Biochemist: The target is UPF0758 protein CT0611 from Chlorobaculum tepidum: MNLKVKGARDVFEYMKGRIPDETKEHLFVLFLSTKNQILRHETITIGTLTASLIHPREIFKAAIRESAHSIILVHNHPSGDVQPSNADKQVTSILKKAGDLLQIELLDHVIVGNNDWFSFRDHALL

The starting nanobody is: QLQLVESGGGLVQAGGSLRLSCTASGSIYAMGWFRQGPGKEREFVASITGNRGSTYYVDSVEGRFTISRDNAKNTLYLQMNSLKSEDTAVYYCAARDWGWDYDVDHWGKGTRVTVSS

The predicted pose of the binder on its target:
Amino acid sequence: MNLKVKGARDVFEYMKGRIPDETKEHLFVLFLSTKNQILRHETITIGTLTASLIHPREIFKAAIRESAHSIILVHNHPSGDVQPSNADKQVTSILKKAGDLLQIELLDHVIVGNNDWFSFRDHALL
Amino acid sequence: QLQLVESGGGLVQAGGSLRLSCTASGSIYAMGWFRQGPGKEREFVASITGNRGSTYYVDSVEGRFTISRDNAKNTLYLQMNSLKSEDTAVYYCAARDWGWDYDVDHWGKGTRVTVSS
């Protein structure tokens, strides 16, 4: 299935039914083609997100292997509150910088919650 | 083509309040307020998405400013309380079309807020 992503709502809809245990925090990466089609997604972490759990080398190794043009980060807040934490902002900054150096752009970071989402790009944080 | 019209600016004493409005000529997914103080670059103030109304604020205004919208009127608001002299700026309404395929930011002409000490 070649779902084309036009914005954060499409990311939210894609993630429905794809989070194995919504009571736990998961971080995913979506690998995108030059046409913003989702090539696949990959689980990065399960559990409370901290910057120390993020390894840009492994994420971008996978992105290169997939021939991804760009990536999107997605994670869920089991509470349903989609406001970004400081850890979320730190992770976004780290991966933004790495993506800029490798020319594999981080297009967005989308936090999903209880029938809602928060997009870093839509709120001018990216 | 989308038109954004701001209103509600003016002169206010420190500690006072103002409510800014921005009326859009059409529906918008993401809207926000930016400001430009004297001799400074334009900076982000607050944003709200077009769906469930998730909001975000720059740290310097959190707890003092409230962004909201009335989708039926295509109108964005910024309630500014406990105003400080550093809030003096031209405030701009901005809207962003949906998606990463669209590099279109729409801006209003701005409304001036002056906070006197």

How does it sit?

Structural biologist: Numbering each chain sequentially, without an antibody scheme, binder Trp100 lies against the target's Val5–Lys6 loop. Binder Tyr56 rests among target Pro84, Phe118 and His123, while binder Tyr29 and Asn51 meet target Trp117. All the structures here are computed, so every effect on binding is a prediction, not a measurement.

Biochemist: What does N51A do to that contact with target Trp117?

Structural biologist: Predicted affinity falls, and the start remains the running best. The variant has no reliable pose, so I can only infer that alanine is too small or too nonpolar here.

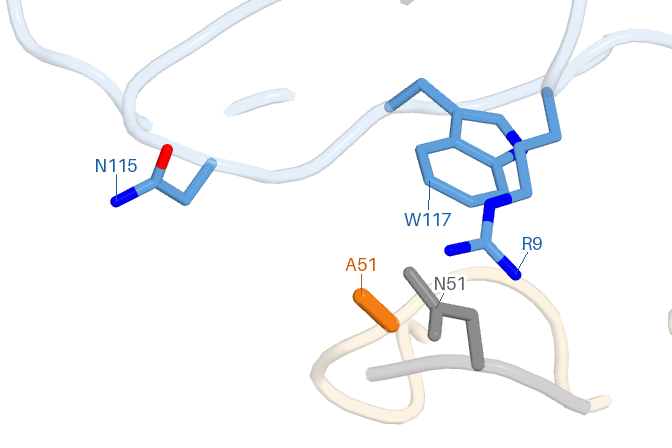
N51A near target Arg9, Asn115 and Trp117, with the old side chain gray, the new one orange and target residues blue. These views use one predicted model apiece and draw its polar contacts as dashes; the description keeps to bonds found in a majority of the models.

Biochemist: Binder Tyr29 leans on target Trp117 and hydrogen-bonds to it and Asp122. What about Y29R?

Structural biologist: It ranks lower than the start, and its placement is uncertain. A flexible, charged chain may be a poor substitute for a ring against the target's tryptophan.

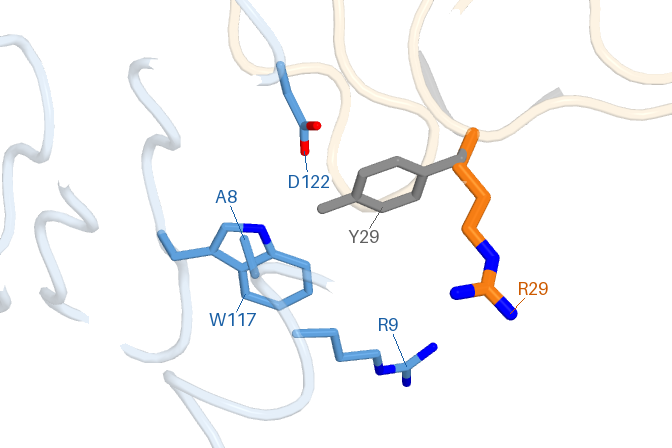
Y29R beside target Ala8, Arg9, Trp117 and Asp122.

Biochemist: Back at binder Asn51, against target Trp117, how does N51D fare?

Structural biologist: Predicted affinity rises, making this the running best. The aspartate only grazes Trp117, but binder Arg52 now packs there. Binder Ser54 moves its hydrogen bond from target Asp116 to His123, and binder Asp103 forms a salt bridge with target Arg121. The benefit may come from these adjustments, or from placing a negative charge near target Arg9.

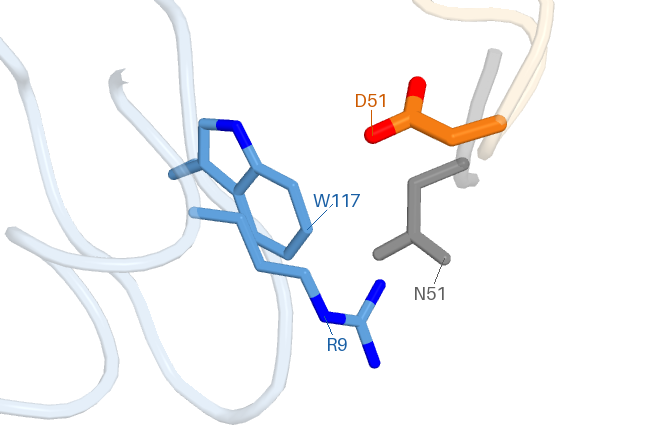
N51D with target Arg9 and Trp117.

Biochemist: With Asp51 carried forward, binder Gly99 just brushes target Lys6 and Arg121. What happens with G99Y?

Structural biologist: The ranking hardly moves, so glycine stays. The tyrosine contacts target Lys6 through Ala8 and hydrogen-bonds to Asp108 and, through its backbone, Arg121. However, binder Trp98 and Trp100 lose their packing against Lys6, suggesting that the new ring mostly displaces its neighbors.

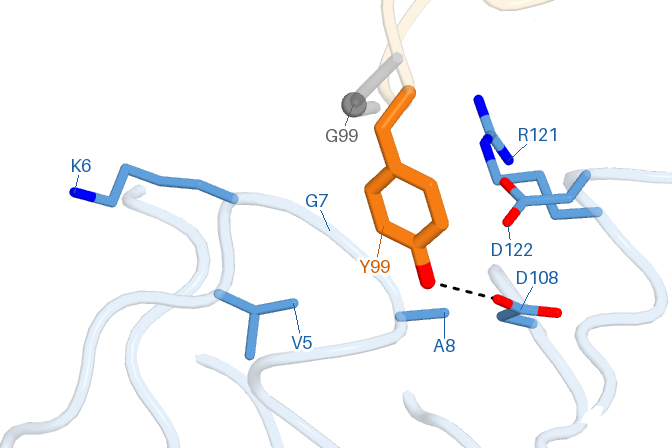
G99Y among target Lys6, Gly7, Ala8, Asp108 and Arg121.

Biochemist: Binder Trp100 touches target Val5 through Gly7, Ile72, Leu107, Asp108 and Arg121, and pairs backbones with Lys6. And W100L?

Structural biologist: Predicted affinity is about the same, and the swap is not kept. Leucine retains the backbone bond and target Val5, Leu107 and Arg121, adds Asn36 and gives up the other packing. Apparently the tryptophan's full bulk is dispensable.

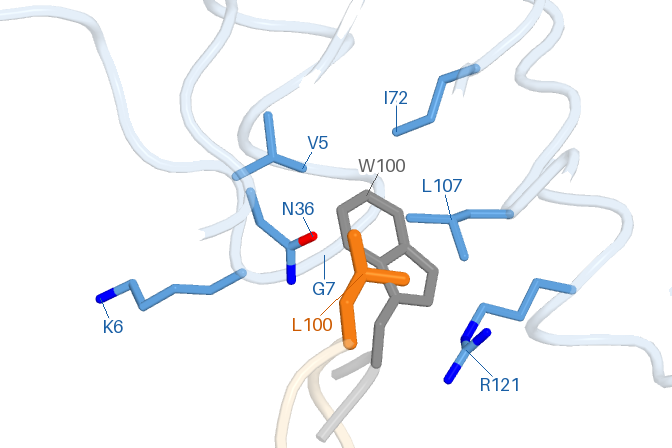
W100L near target Val5, Lys6, Asn36, Leu107 and Arg121.

Biochemist: Binder Tyr56 nestles against target Pro84, Phe118, His123 and Leu125 and hydrogen-bonds to Lys89. How does Y56M compare?

Structural biologist: Predicted affinity decreases sharply against the running best. No dependable pose emerges to explain it, but flexible methionine may fit this largely hydrophobic patch less well than a firmer shape.

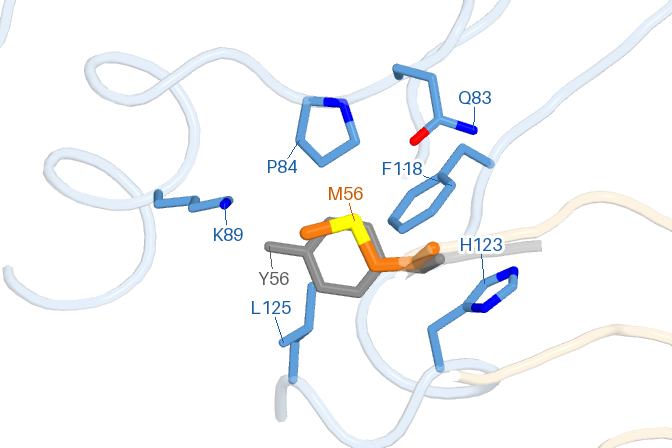
Y56M amid target Pro84, Lys89, Phe118, His123 and Leu125.

Biochemist: Binder Trp100 still spans the target's Val5–Gly7 loop, Ile72 and Leu107. What does W100Y give?

Structural biologist: The modelled interface improves, and this variant becomes the running best. Tyrosine preserves the packing and backbone pairing, reaches target Val11, and hydrogen-bonds to target Asp108 and the Ala8 backbone. Binder Phe34 also meets target Ala124, though binder Asp103 loses its salt bridge. A hydroxyl-tipped ring probably suits a greasy site that also offers polar partners.

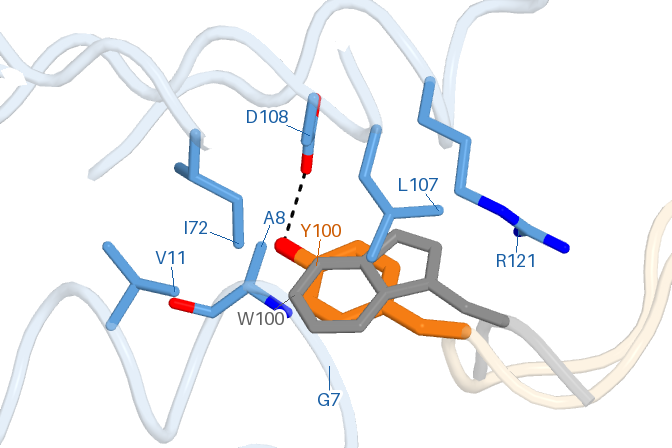
W100Y with target Ala8, Val11, Ile72, Leu107 and Asp108.

Biochemist: Suppose Y56N and Y100M come together, replacing the binder's rings at target Phe118 and Asp108, respectively?

Structural biologist: That pair is computed to be strongly unfavorable and is dropped. The nanobody cannot be placed with confidence. Losing aromatic packing at both sites is a plausible cause, but neither swap can be blamed separately.

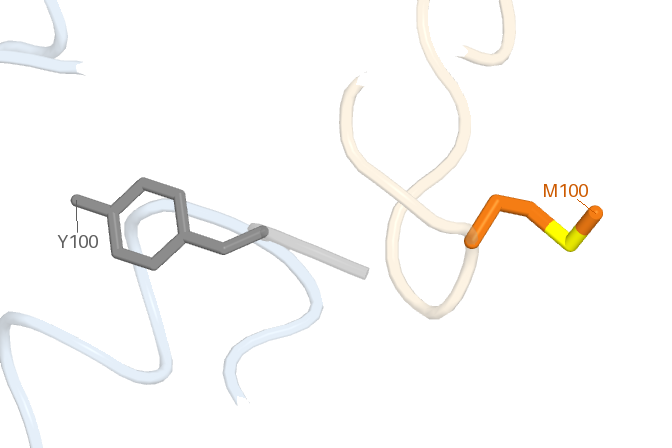
Y100M, with the old binder laid onto the new pose and no target residue near enough to draw.

Biochemist: What about Y56I with V104T? Binder Tyr56 occupies its patch and bonds to target Lys89, while binder Val104 has no lasting contact.

Structural biologist: The variant ranks about level with the running best, which stands. Isoleucine keeps target Pro84, Phe118, His123 and Leu125 without the hydrogen bond, and threonine finds no steady partner. Binder Asp59 gains a salt bridge to target Lys89, while binder Asp51 loses one it has by now with target Arg9. Branched isoleucine may fill the patch better than methionine, although it is seen only in this pair.

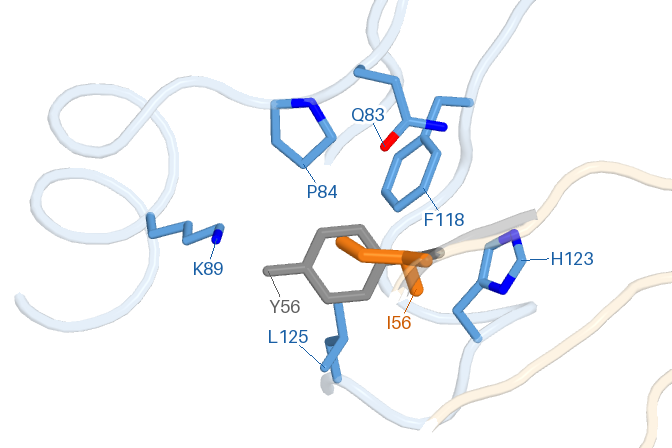
Y56I against target Pro84, Lys89, Phe118, His123 and Leu125.

Biochemist: And G99S with V104F, where binder Gly99 skims target Lys6, Gly7 and Arg121 and binder Val104 is unengaged?

Structural biologist: Predicted affinity is essentially unchanged, so neither is retained. The serine's backbone hydrogen-bonds to target Arg121, and phenylalanine makes no stable contact. Binder Tyr100 loses its packing with target Val11 and Leu107, which may offset any gain.

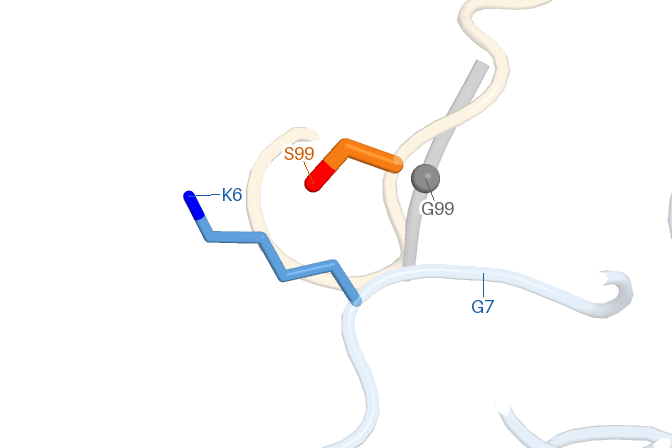
G99S next to target Lys6 and Gly7.

Biochemist: Binder Trp98 lies over target Lys6 and Gly7, and binder Val104 still lacks a partner. How do W98Y and V104Y do together?

Structural biologist: Predicted affinity increases greatly, and both join the running best. Binder Tyr98 keeps the packing and adds hydrogen bonds to the target backbone at Gly7 and Arg9. Binder Tyr104 bonds to the backbone of target Asp122 and rests against Ala124. Among other shifts, binder Asp59 pairs with target Lys89. Hydroxyls reaching the target's backbone probably help, but the credit cannot be divided between the swaps.

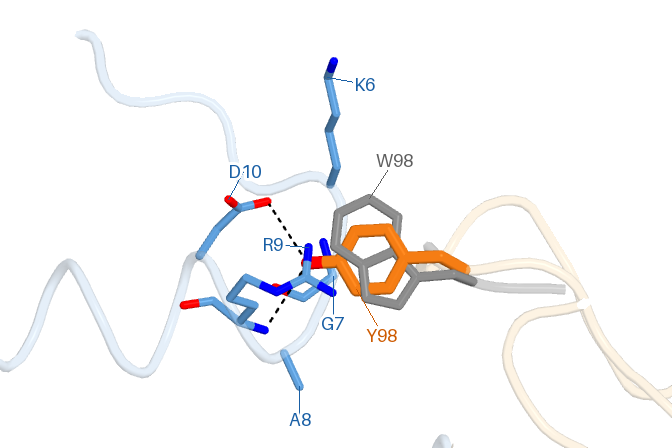
W98Y along target Lys6 through Asp10.

Biochemist: Binder Arg96 hydrogen-bonds to the backbone of target Arg121, bringing like charges close. What follows from R96D?

Structural biologist: The modelled interface deteriorates badly, so arginine stays. Aspartate makes a salt bridge with target Arg121, but loses the backbone bond and sits near negative target Asp122. Binder Arg52 also loses its salt bridge to target Asp116. The arginine's reach to the backbone seems to matter more than relieving the repulsion.

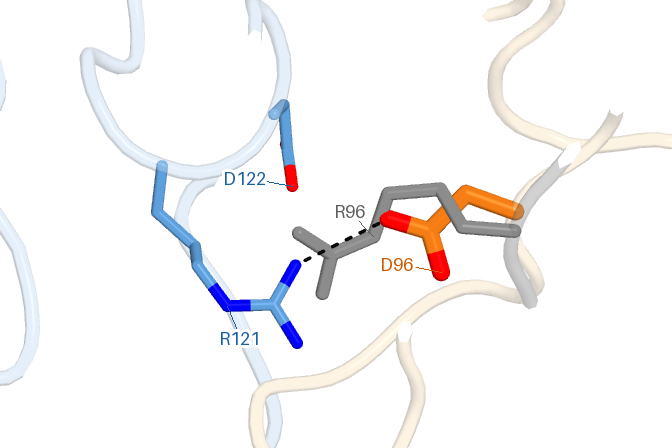
R96D facing target Arg121 and Asp122.

Biochemist: Besides that bridge, binder Arg52 contacts target Trp117 and bonds to the Asn115 backbone. What about R52M?

Structural biologist: It ranks much the same, leaving the running best in place. Methionine loses the polar bonds but still lies against target Asp116 and Trp117, so packing by a long chain may be enough here.

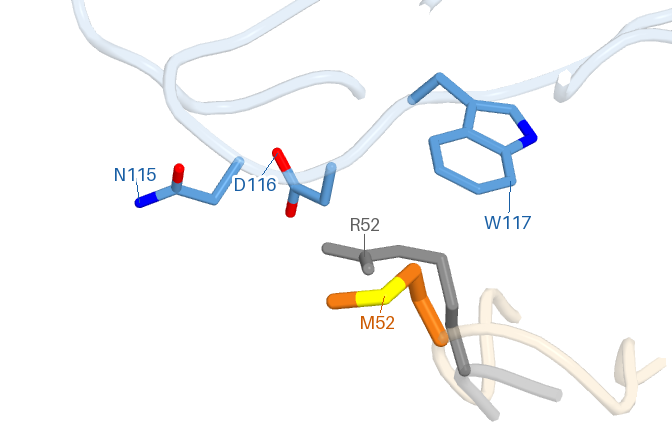
R52M alongside target Asn115, Asp116 and Trp117.

Biochemist: Binder Asp51 has its salt bridge with target Arg9, and binder Ser54 bonds to target His123. What do D51Y and S54Y do?

Structural biologist: Together they are computed to be unfavorable. Binder Tyr51 touches target Trp117 and bonds to the Asn115 backbone, while binder Tyr54 touches target Val82 and bonds to Asp116. Both original interactions disappear, as does binder Asp59's bridge to target Lys89. Those losses may outweigh the new contacts, though neither swap is isolated.

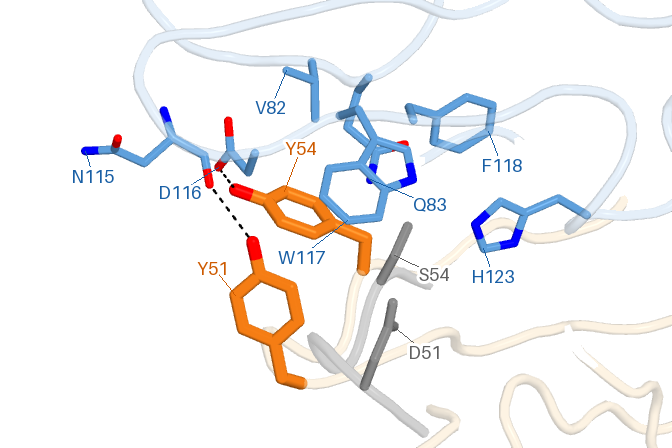
D51Y and S54Y near target Val82, Asn115, Asp116, Trp117 and His123.

Biochemist: Which variant ranks highest overall?

Structural biologist: The one carrying N51D, W98Y, W100Y and V104Y. It ranks far higher than the start, with a confidently predicted interface. Its sequence is: QLQLVESGGGLVQAGGSLRLSCTASGSIYAMGWFRQGPGKEREFVASITGDRGSTYYVDSVEGRFTISRDNAKNTLYLQMNSLKSEDTAVYYCAARDYGYDYDYDHWGKGTRVTVSS

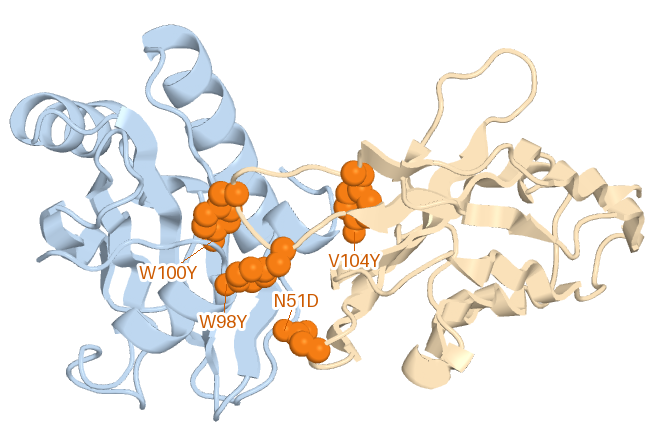
The whole final complex, with the target pale blue, the binder pale orange and side chains that differ from the start as orange spheres.

Biochemist: So what does this target want from a binder?

Structural biologist: The predictions favor rings that both pack and hydrogen-bond. On the binder, that means Tyr100 reaching target Ala8 and Asp108, and Tyr98 and Tyr104, judged as a pair, reaching the target's backbone. They also favor a small acid at binder position 51 near target Arg9, arginine at 96 for the target's Arg121 backbone, and tyrosine over arginine at 29. Binder position 56 appears to need a firm hydrophobic shape, tyrosine or perhaps isoleucine, while 52 and 99 tolerate the swaps seen without benefit.

They argue against alanine at binder position 51, methionine at 56, aspartate at 96, paired tyrosines at 51 and 54, and removing the rings at 56 and 100 together.